The starting design is an antibody Fv modelled against a YbjN domain-containing protein from Robiginitomaculum sp.

Target: MTAPRLFFALATNALLCLSAISASAEPGRTSRYTQQLYSSLTMQDAGETLDLLGLPYHAEAVNSGGVVANTRLVVADGLVWFMYGYNCQGRIESCPELQLRAVITPEQTTQEPSWDLDYWNRQNRFVRAYQSGSGKAVILEMDIYLAGGVALTNITDQILLWRQSLREFALYLKIP

Starting design: VH: DVQLQESGPGLVKPSQSLSLTCTVTGYSITSGALWNWIRQFPGNKLEWMGYILVFEMTSYNPSLKSRISITRDTSKNQFFLQLNSVTTEDTATYYCAINDDTLRYWGQGTLVTVSA VL: DIVLTQSPTIMSVSPGEKVTLTCSASSSVRSGLLYWYQQKPGSSPKVWIYSASNLASGVPARFSGSGSGTSYSLTISSMEAEDAASYFCLQASSSPETFGGGTKLELK

Backbone model:
Amino acid sequence: MTAPRLFFALATNALLCLSAISASAEPGRTSRYTQQLYSSLTMQDAGETLDLLGLPYHAEAVNSGGVVANTRLVVADGLVWFMYGYNCQGRIESCPELQLRAVITPEQTTQEPSWDLDYWNRQNRFVRAYQSGSGKAVILEMDIYLAGGVALTNITDQILLWRQSLREFALYLKIP
Amino acid sequence: DVQLQESGPGLVKPSQSLSLTCTVTGYSITSGALWNWIRQFPGNKLEWMGYILVFEMTSYNPSLKSRISITRDTSKNQFFLQLNSVTTEDTATYYCAINDDTLRYWGQGTLVTVSA
Amino acid sequence: DIVLTQSPTIMSVSPGEKVTLTCSASSSVRSGLLYWYQQKPGSSPKVWIYSASNLASGVPARFSGSGSGTSYSLTISSMEAEDAASYFCLQASSSPETFGGGTKLELK
């Protein structure tokens, strides 16, 4: 099957047969996931990476401290987390940068949380933890940079890495 | 068992503010969930008004955004609705509800009538 | 806003009849975030079907849900008296969350 490209140019009847074969296959979905490269995504298309993982989400405009941001909000595993787009460009607002973020507050735990975030950051890769500006929350973040082009399977793998990191962070903070 | 109970005035005058309290038992308001207000108009039309979640983050229906405020008091396991500058078109039954992956837990609802 | 249109607005059916309620969306909705609610007079809505096709706990097996994209349905294979209620669809895939106008299902 790797060598039929030369025969496309040679026969009208072969084109009809190849059209029927192509119509019976769904190469666009497989090709889109593993082969097509994206240097930016709209937030709708970024939400499709959550669809590919079977993660329910909400397309929301969320107000945090008076700043409203469009997000894809995930309610899963007893936690709420967000996907944001940054530096979005053009009429369609296509974003070369995505960020995954969770906000954790002390009242979410039944025990005093470990707030040694420097220790966490030294022991863990890919994510960063810090206190909010008010000191009332702890933030975990992971950035996904698309410029230069990445396949959707790379993005979904990074979201899985995020979910693992968030679960470990929640355990570190003793969230039940 | 999870219970949600709406409370507040049943009658509000036009141009004033509507204020409601949702008291939650059997479920912690600090949990990773969405804490919603939903209303049902005469004629049974339902409208999602908005929610509050962790770190006092909110999401509001744009139709209400300048008039609505949702807040919470985690020490009392309560969250609140304020709707400013009400008109007779705000007459509805108001529900609070929890969304922990679906809108599974609804309060019984409280009728608020806006009338001079 | 995604507008959900439910048809018919009112339906009267005899016991044992098959019932199909529809919910049409003005733009595509993720089926995982499409819900059906049942509401009886004097009561709050109850989740009936979630993720377009999954029955909530305690919902009789005569109910089913299907659909994708812009077209969804709730089916009752054989109408029973207790099924008389209003049924609403809800989408939570795009903000703001929106409900359909509802279908009132009556026993004839």

Numbering runs sequentially along each chain. Binder positions are marked HC (heavy chain) or LC (light chain), and unmarked residues are the target's. All structures and changes in binding here come from computation, not experiment.

The design sits across several target strands and neighbouring loops. HC L34, L53, F55 and M57 cover a largely hydrophobic patch including L73, V75, V80, F82 and V103. The LC CDR3 backbone hydrogen-bonds to H58 and A59, while HC Y51, HC S59 and LC S95 hydrogen-bond to E60. At the edges, HC R72 forms a salt bridge with E107, and LC R30 with D51. Each variant is compared with its parent, the best design so far.

## Variant 1

Is binding impaired by HC L53N with LC S94F? Yes, it is predicted to be severely impaired. HC L53 rests against V80 and F82 in the parent, while LC S94 only grazes A59. The variant has no reliable placement, but a polar amide plausibly suits that hydrophobic patch poorly.

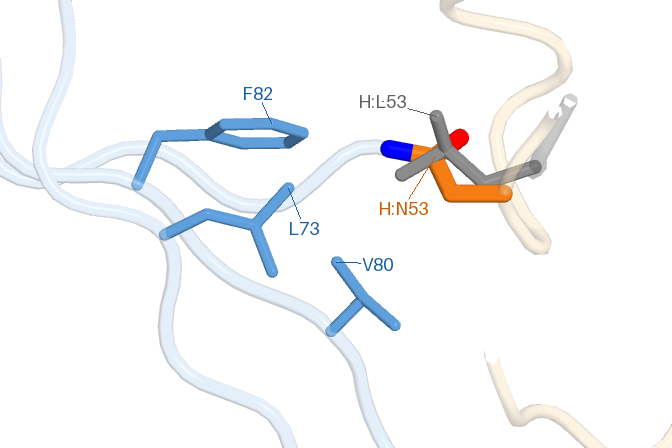
HC L53N near L73, V80 and F82, overlaid on the parent's pose, with the old side chain gray, the new one orange and target residues blue. Only one of the repeated predictions is pictured each time, with dashes for its possible hydrogen bonds; the discussion ignores those that don't recur across predictions.

## Variant 2

Is the HC T30N, HC M57F variant a poorer binder than the parent? Yes, a poorer one by prediction. Both new residues keep the old contacts, HC N30 with E107 and HC F57 with V62, S64, F82 and V103. However, HC L53 leaves F82 and the HC R72 salt bridge breaks, so the cost may be indirect.

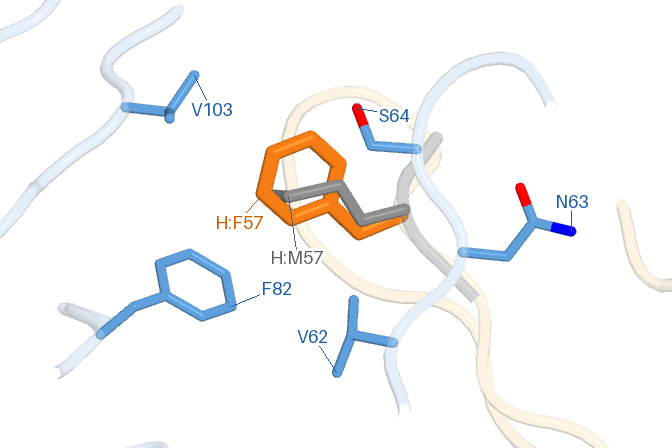
HC M57F beside V62, N63, S64, F82 and V103.

## Variant 3

Which word fits binding with HC F55E and LC S95I: stronger or weaker? Much weaker, the model predicts. In the parent, HC F55 lies against V103, T105, K136 and A137, and LC S95 bonds to E60 and the A59 backbone. Isoleucine lacks serine's hydroxyl and glutamate replaces a ring with a charge, but no dependable pose emerges to show which matters.

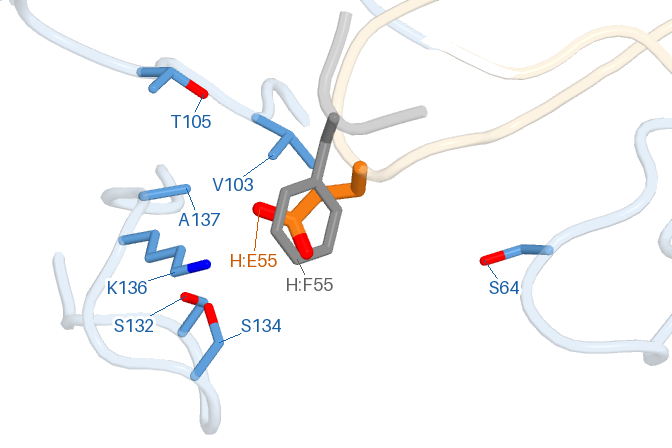
HC F55E among S64, V103, T105, S132, S134, K136 and A137.

## Variant 4

Do HC T30Y, HC V54T and HC S59N impair binding? Yes, predicted binding falls sharply. HC T30 bonds to the E107 backbone in the parent, HC V54 brushes V103, and HC S59 bonds to E60 and A61. Larger residues might crowd those hydrogen bonds, though the variant's placement is too uncertain to tell.

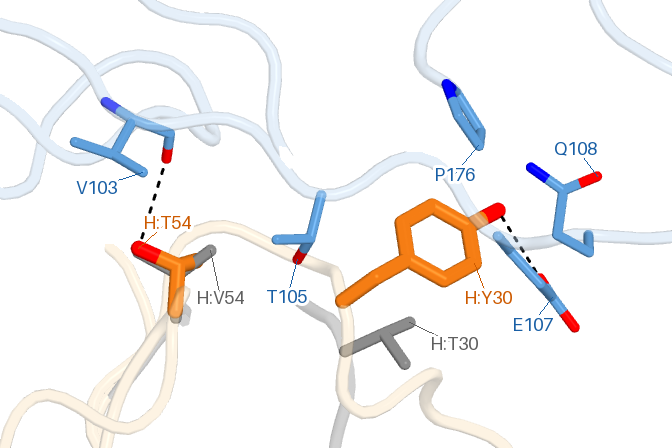
HC T30Y and HC V54T near V103, T105, E107 and Q108.

## Variant 5

Does combining HC F55E with LC R30S make a poorer binder? No, a better one is predicted, and it becomes the parent. HC E55 keeps the phenylalanine's contacts with V103 and A137 and adds hydrogen bonds to S132 and S134. LC S30 gives up the arginine's D51 salt bridge and Y57 contact. Charge repulsion between HC E56 and E107 also disappears.

Neither mutation can take sole credit. Since glutamate is tolerated here, LC S95I becomes the likelier problem in variant 3.

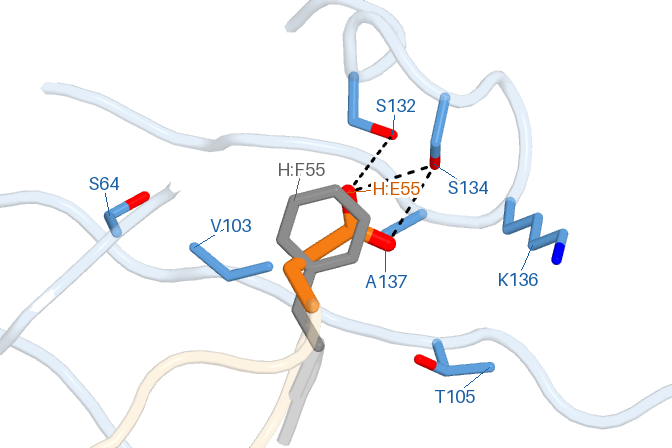
HC F55E with V103, S132, S134, A137 and neighbouring target residues.

## Variant 6

Stronger or weaker with HC A33I, HC L34N, HC D101N and LC S95A? Far weaker in the prediction. The parent's HC A33 and HC D101 touch the target only lightly, but HC L34 covers L73 and V75, and LC S95 bonds to E60. Losing hydrophobic cover and a hydroxyl could both hurt, though no trustworthy pose confirms it.

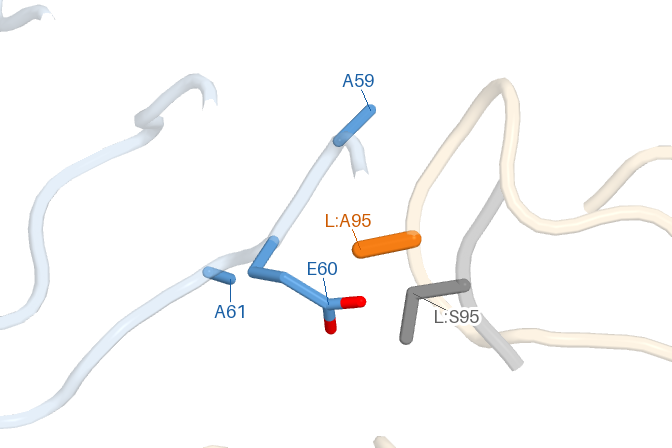
LC S95A beside A59, E60 and A61.

## Variant 7

Is binding impaired by HC G32D, HC L34M, HC L53I and LC S94L? Yes, heavily, as computed. HC G32 skims the G78 loop in the parent, LC S94 skims A59, and the leucines contact L73, V75 and F82. The model cannot settle on a pose. Both leucine replacements remain hydrophobic, so shape may matter, or the other mutations may be responsible.

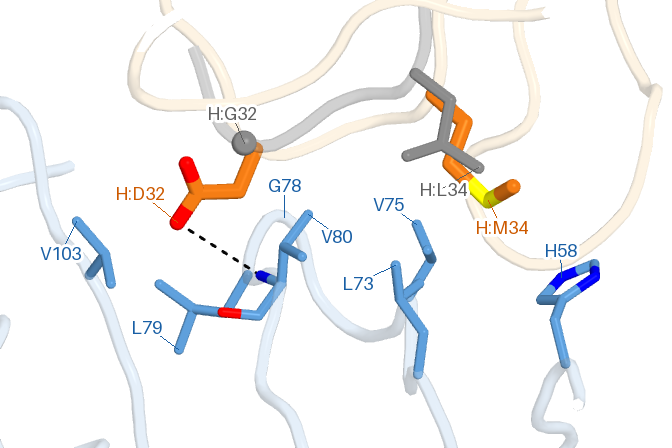
HC G32D and HC L34M near L73, V75, G78, L79 and V80.

## Variant 8

Is the variant with HC Y51R, HC V54L, HC S59G and LC G32D a poorer binder? Yes, it is expected to be far poorer. HC R51 trades tyrosine's hydrogen bond for a salt bridge with E60, but HC G59 and LC S95 no longer bond to that glutamate. HC L54 keeps the V103 contact, and LC D32 settles against P56. The new charge pair seems a poor substitute for the hydroxyls around E60.

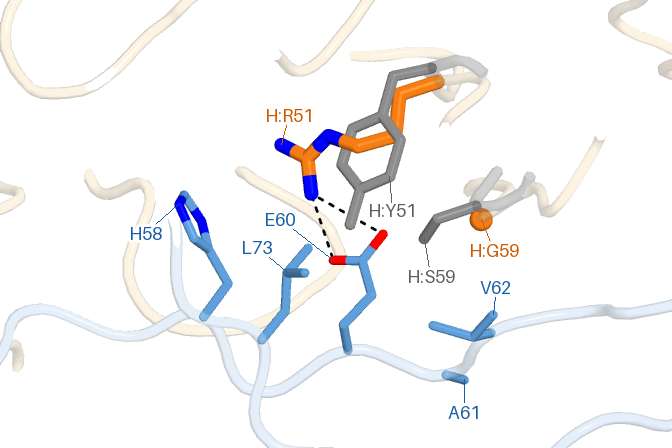
HC Y51R and HC S59G near H58, E60, A61, V62 and L73.

## Variant 9

Pick the word for binding with HC S31R, HC D101S and HC R104Y: stronger or weaker? Stronger, by prediction, so this is the new parent. Where the aspartate only brushed V75 and A76, HC S101 nestles against V75 and hydrogen-bonds to H58. HC R31 grazes G78, and HC position 104 makes no steady contact before or after.

A small neutral residue plausibly suits the surface by V75 better than a charge. The pose also shifts, bringing HC L53 onto L73 and HC T30 onto E107 and Q108, so the gain cannot be assigned to one mutation.

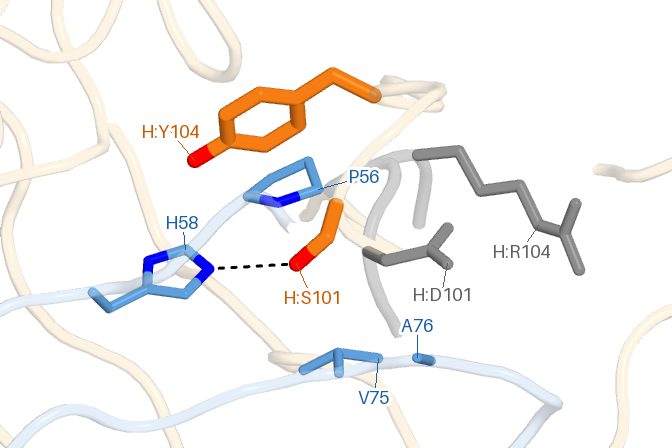
HC D101S and HC R104Y, shown with P56, H58, V75 and A76.

## Variant 10

Does HC G32D with LC S30N impair binding? Yes, the model has it impaired. HC D32 keeps glycine's backbone bond to G78, adds contact with L79 and V80, and bonds to Q108. LC N30 keeps serine's bond to D51 and reaches Y57. Yet HC L53 leaves L73, and HC T30 and V54 leave Q108. Those losses, or a charge against hydrophobic residues, may outweigh the additions.

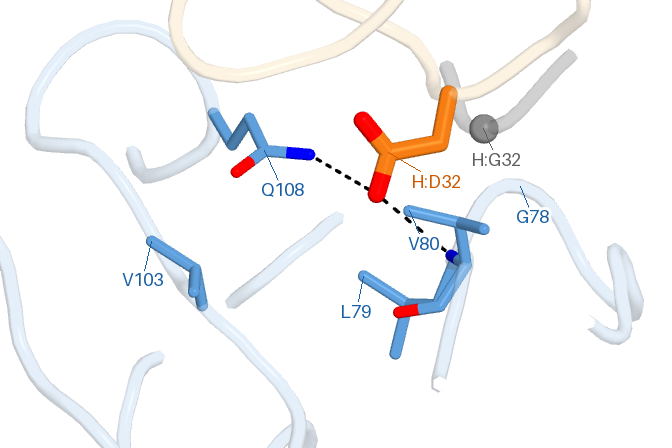
HC G32D among G78, L79, V80, V103 and Q108.

## Variant 11

Is the HC S59N, HC D100P variant a poorer binder than its parent? Yes, much poorer in the model. HC N59 still bonds to E60, and HC P100 grazes V75 as the aspartate did. However, HC S101 loses its bond to H58, and HC E56 again approaches the like-charged E107. Proline may distort CDR3 next to that serine.

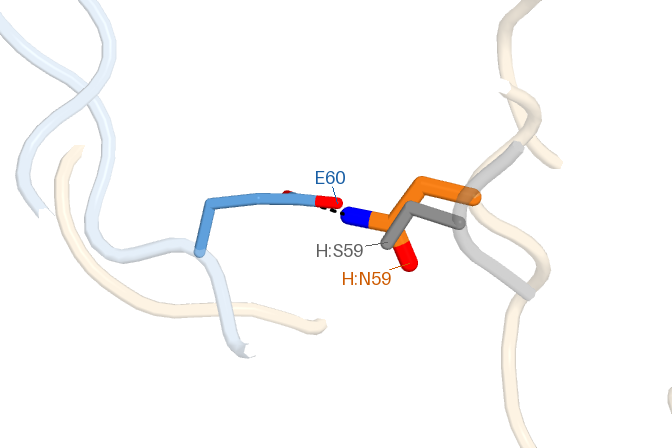
HC S59N beside E60.

## Variant 12

With HC G32D, HC L34G and LC S31K, is binding stronger or weaker? It is predicted to be far weaker. In the parent, HC G32 bonds to the G78 backbone, HC L34 lies on H58 and V75, and LC S31 has no steady contact. The variant finds no convincing pose. Glycine in place of leucine could leave a gap, and HC G32D has accompanied losses before.

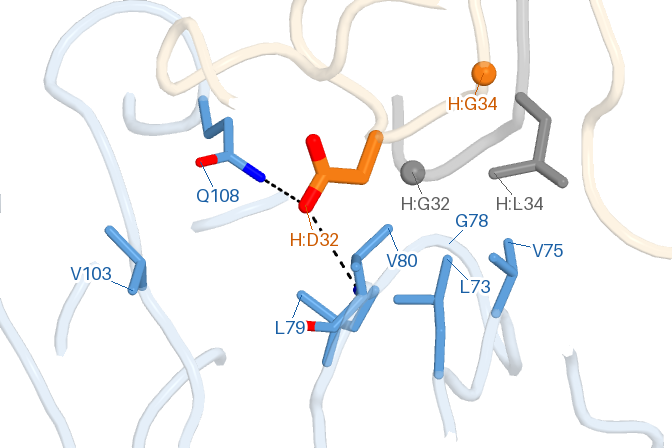
HC G32D and HC L34G near L73, V75, G78, L79 and V80.

## Variant 13

Is binding impaired by HC L53G and LC L33H? Yes, the predicted loss is large. The parent's HC L53 covers L73 and F82, and its LC L33 covers P56, Y57 and H58. Removing one leucine and making the other polar probably weakens both patches, although the new placement is unresolved.

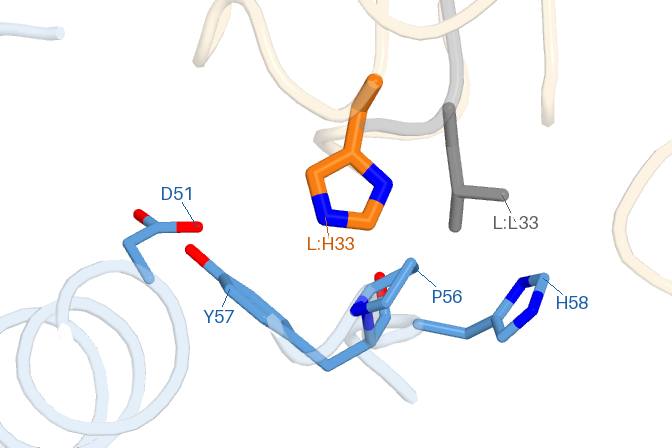
LC L33H near D51, P56, Y57 and H58, overlaid on the parent's pose.

## Variant 14

Do HC D100F, LC A92S and LC S93A give a poorer binder? Yes, a far poorer one is predicted, with no reliable pose. HC D100 only brushes V75 in the parent, while LC A92 and S93 bond to H58 and A59 through their backbones. Those bonds need no particular side chain, so the contacts leave the loss unexplained.

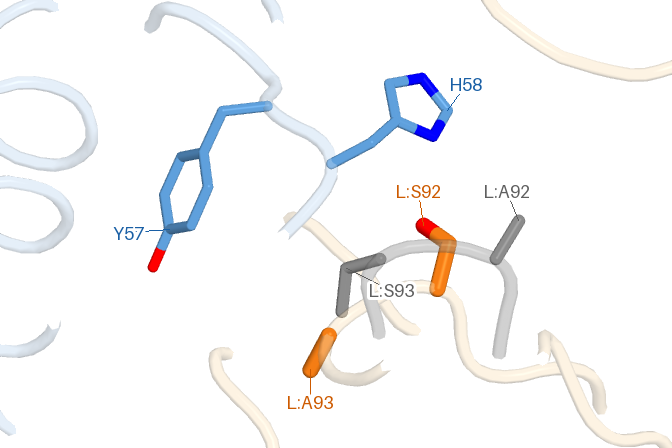
LC A92S and LC S93A near Y57 and H58, overlaid on the parent's pose.

## Variant 15

Which describes binding with HC T30N, LC S30D and LC S93A: stronger or weaker? Much weaker, as modelled. LC D30 bonds to Y57 but puts a negative charge beside D51, serine's former partner. LC A93 loses the backbone bond to A59, HC N30 slips off E107 and Q108, and the HC R72 salt bridge breaks. Each could contribute.

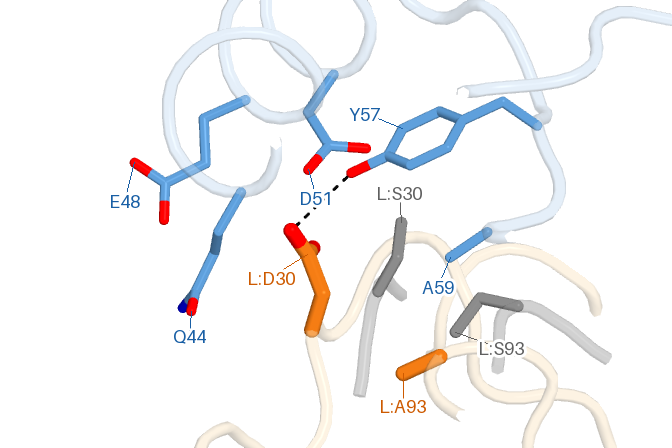
LC S30D and LC S93A near D51, Y57 and A59, with the parent overlaid on the new pose.

## Variant 16

Is binding impaired by LC A92S with LC S95Y? Yes, greatly, according to the prediction. LC S92 loses the backbone bond to H58, and LC Y95 leans on A59 instead of bonding to its backbone. LC E97 gains a bond to H58 as HC S101 loses one. Side chains here seem to govern whether the loop can align with the target strand.

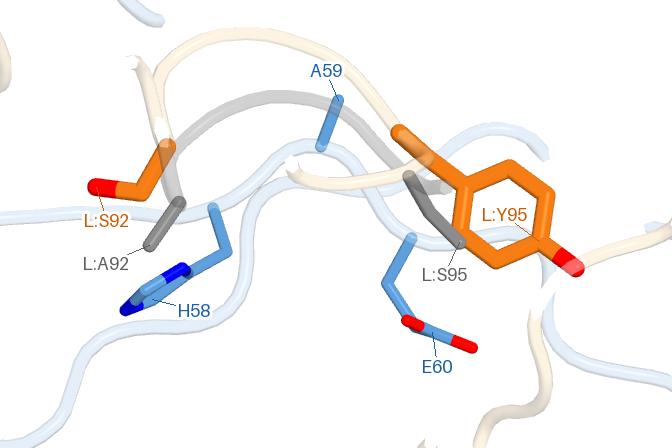
LC S95Y and LC A92S beside H58, A59 and E60.

## Variant 17

Is the variant with HC W35Y, HC V54N, HC E55F and LC G32L a poorer binder? No, it is predicted to be better, and it is carried forward. Since the pose shifted, HC E55 has only grazed V80, F82 and V103, whereas the restored phenylalanine sits firmly on them. LC L32 covers G54, L55 and P56, where glycine made no steady contact. HC N54 loosens valine's contact with Q108, and HC position 35 stays out of steady contact. The added hydrophobic cover is the likeliest explanation, though no mutation is tested alone.

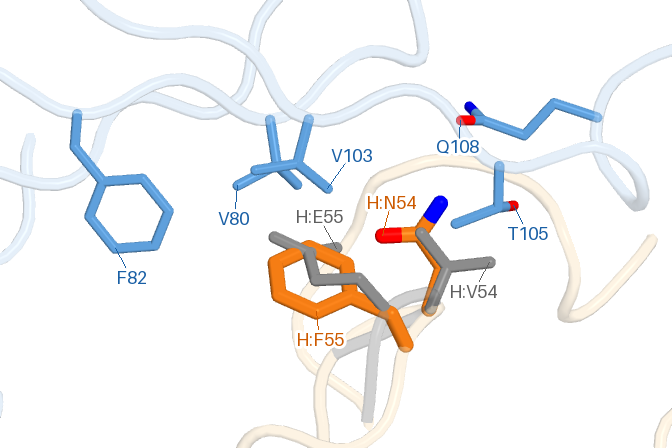
HC E55F and HC V54N near V80, F82, V103, T105 and Q108.

## The best design and what the target favors

Variant 17 is the best overall, with a confidently modelled interface and far better predicted binding than the start. It carries HC S31R, W35Y, V54N, D101S and R104Y, plus LC R30S and G32L.

Final design: VH: DVQLQESGPGLVKPSQSLSLTCTVTGYSITRGALYNWIRQFPGNKLEWMGYILNFEMTSYNPSLKSRISITRDTSKNQFFLQLNSVTTEDTATYYCAINDSTLYYWGQGTLVTVSA VL: DIVLTQSPTIMSVSPGEKVTLTCSASSSVSSLLLYWYQQKPGSSPKVWIYSASNLASGVPARFSGSGSGTSYSLTISSMEAEDAASYFCLQASSSPETFGGGTKLELK

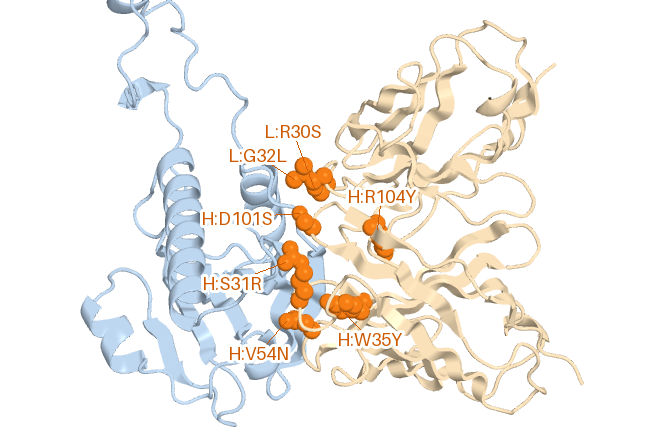
The final complex, with the target pale blue, the binder pale orange and side chains that differ from the start as orange spheres.

Mutations always came in groups, so preferences at single positions are inferences. The predictions favor hydrophobic cover of V62, L73, V80, F82 and V103 by HC L53, F55 and M57, with HC L34 against H58. HC position 55 appears to depend on the pose: glutamate fits near S132 and S134, and phenylalanine on V80 and F82. Leucines at LC 32 and 33 suit the loop around P56.

For the polar contacts, the predictions favor hydroxyls from HC Y51, HC S59 and LC S95 around E60, and LC A92, S93 and S95 holding their backbone against H58 and A59. HC G32 bonds to the G78 backbone, HC T30 and R72 meet E107, and a serine at LC 30 is enough for D51.

The predictions disfavor every tested variant that replaces HC L34 or L53, alters LC positions 92 to 95, or puts aspartate at HC 32. They also argue against a negative charge beside D51, and against adding contacts at the expense of the hydrogen bonds along H58 to E60.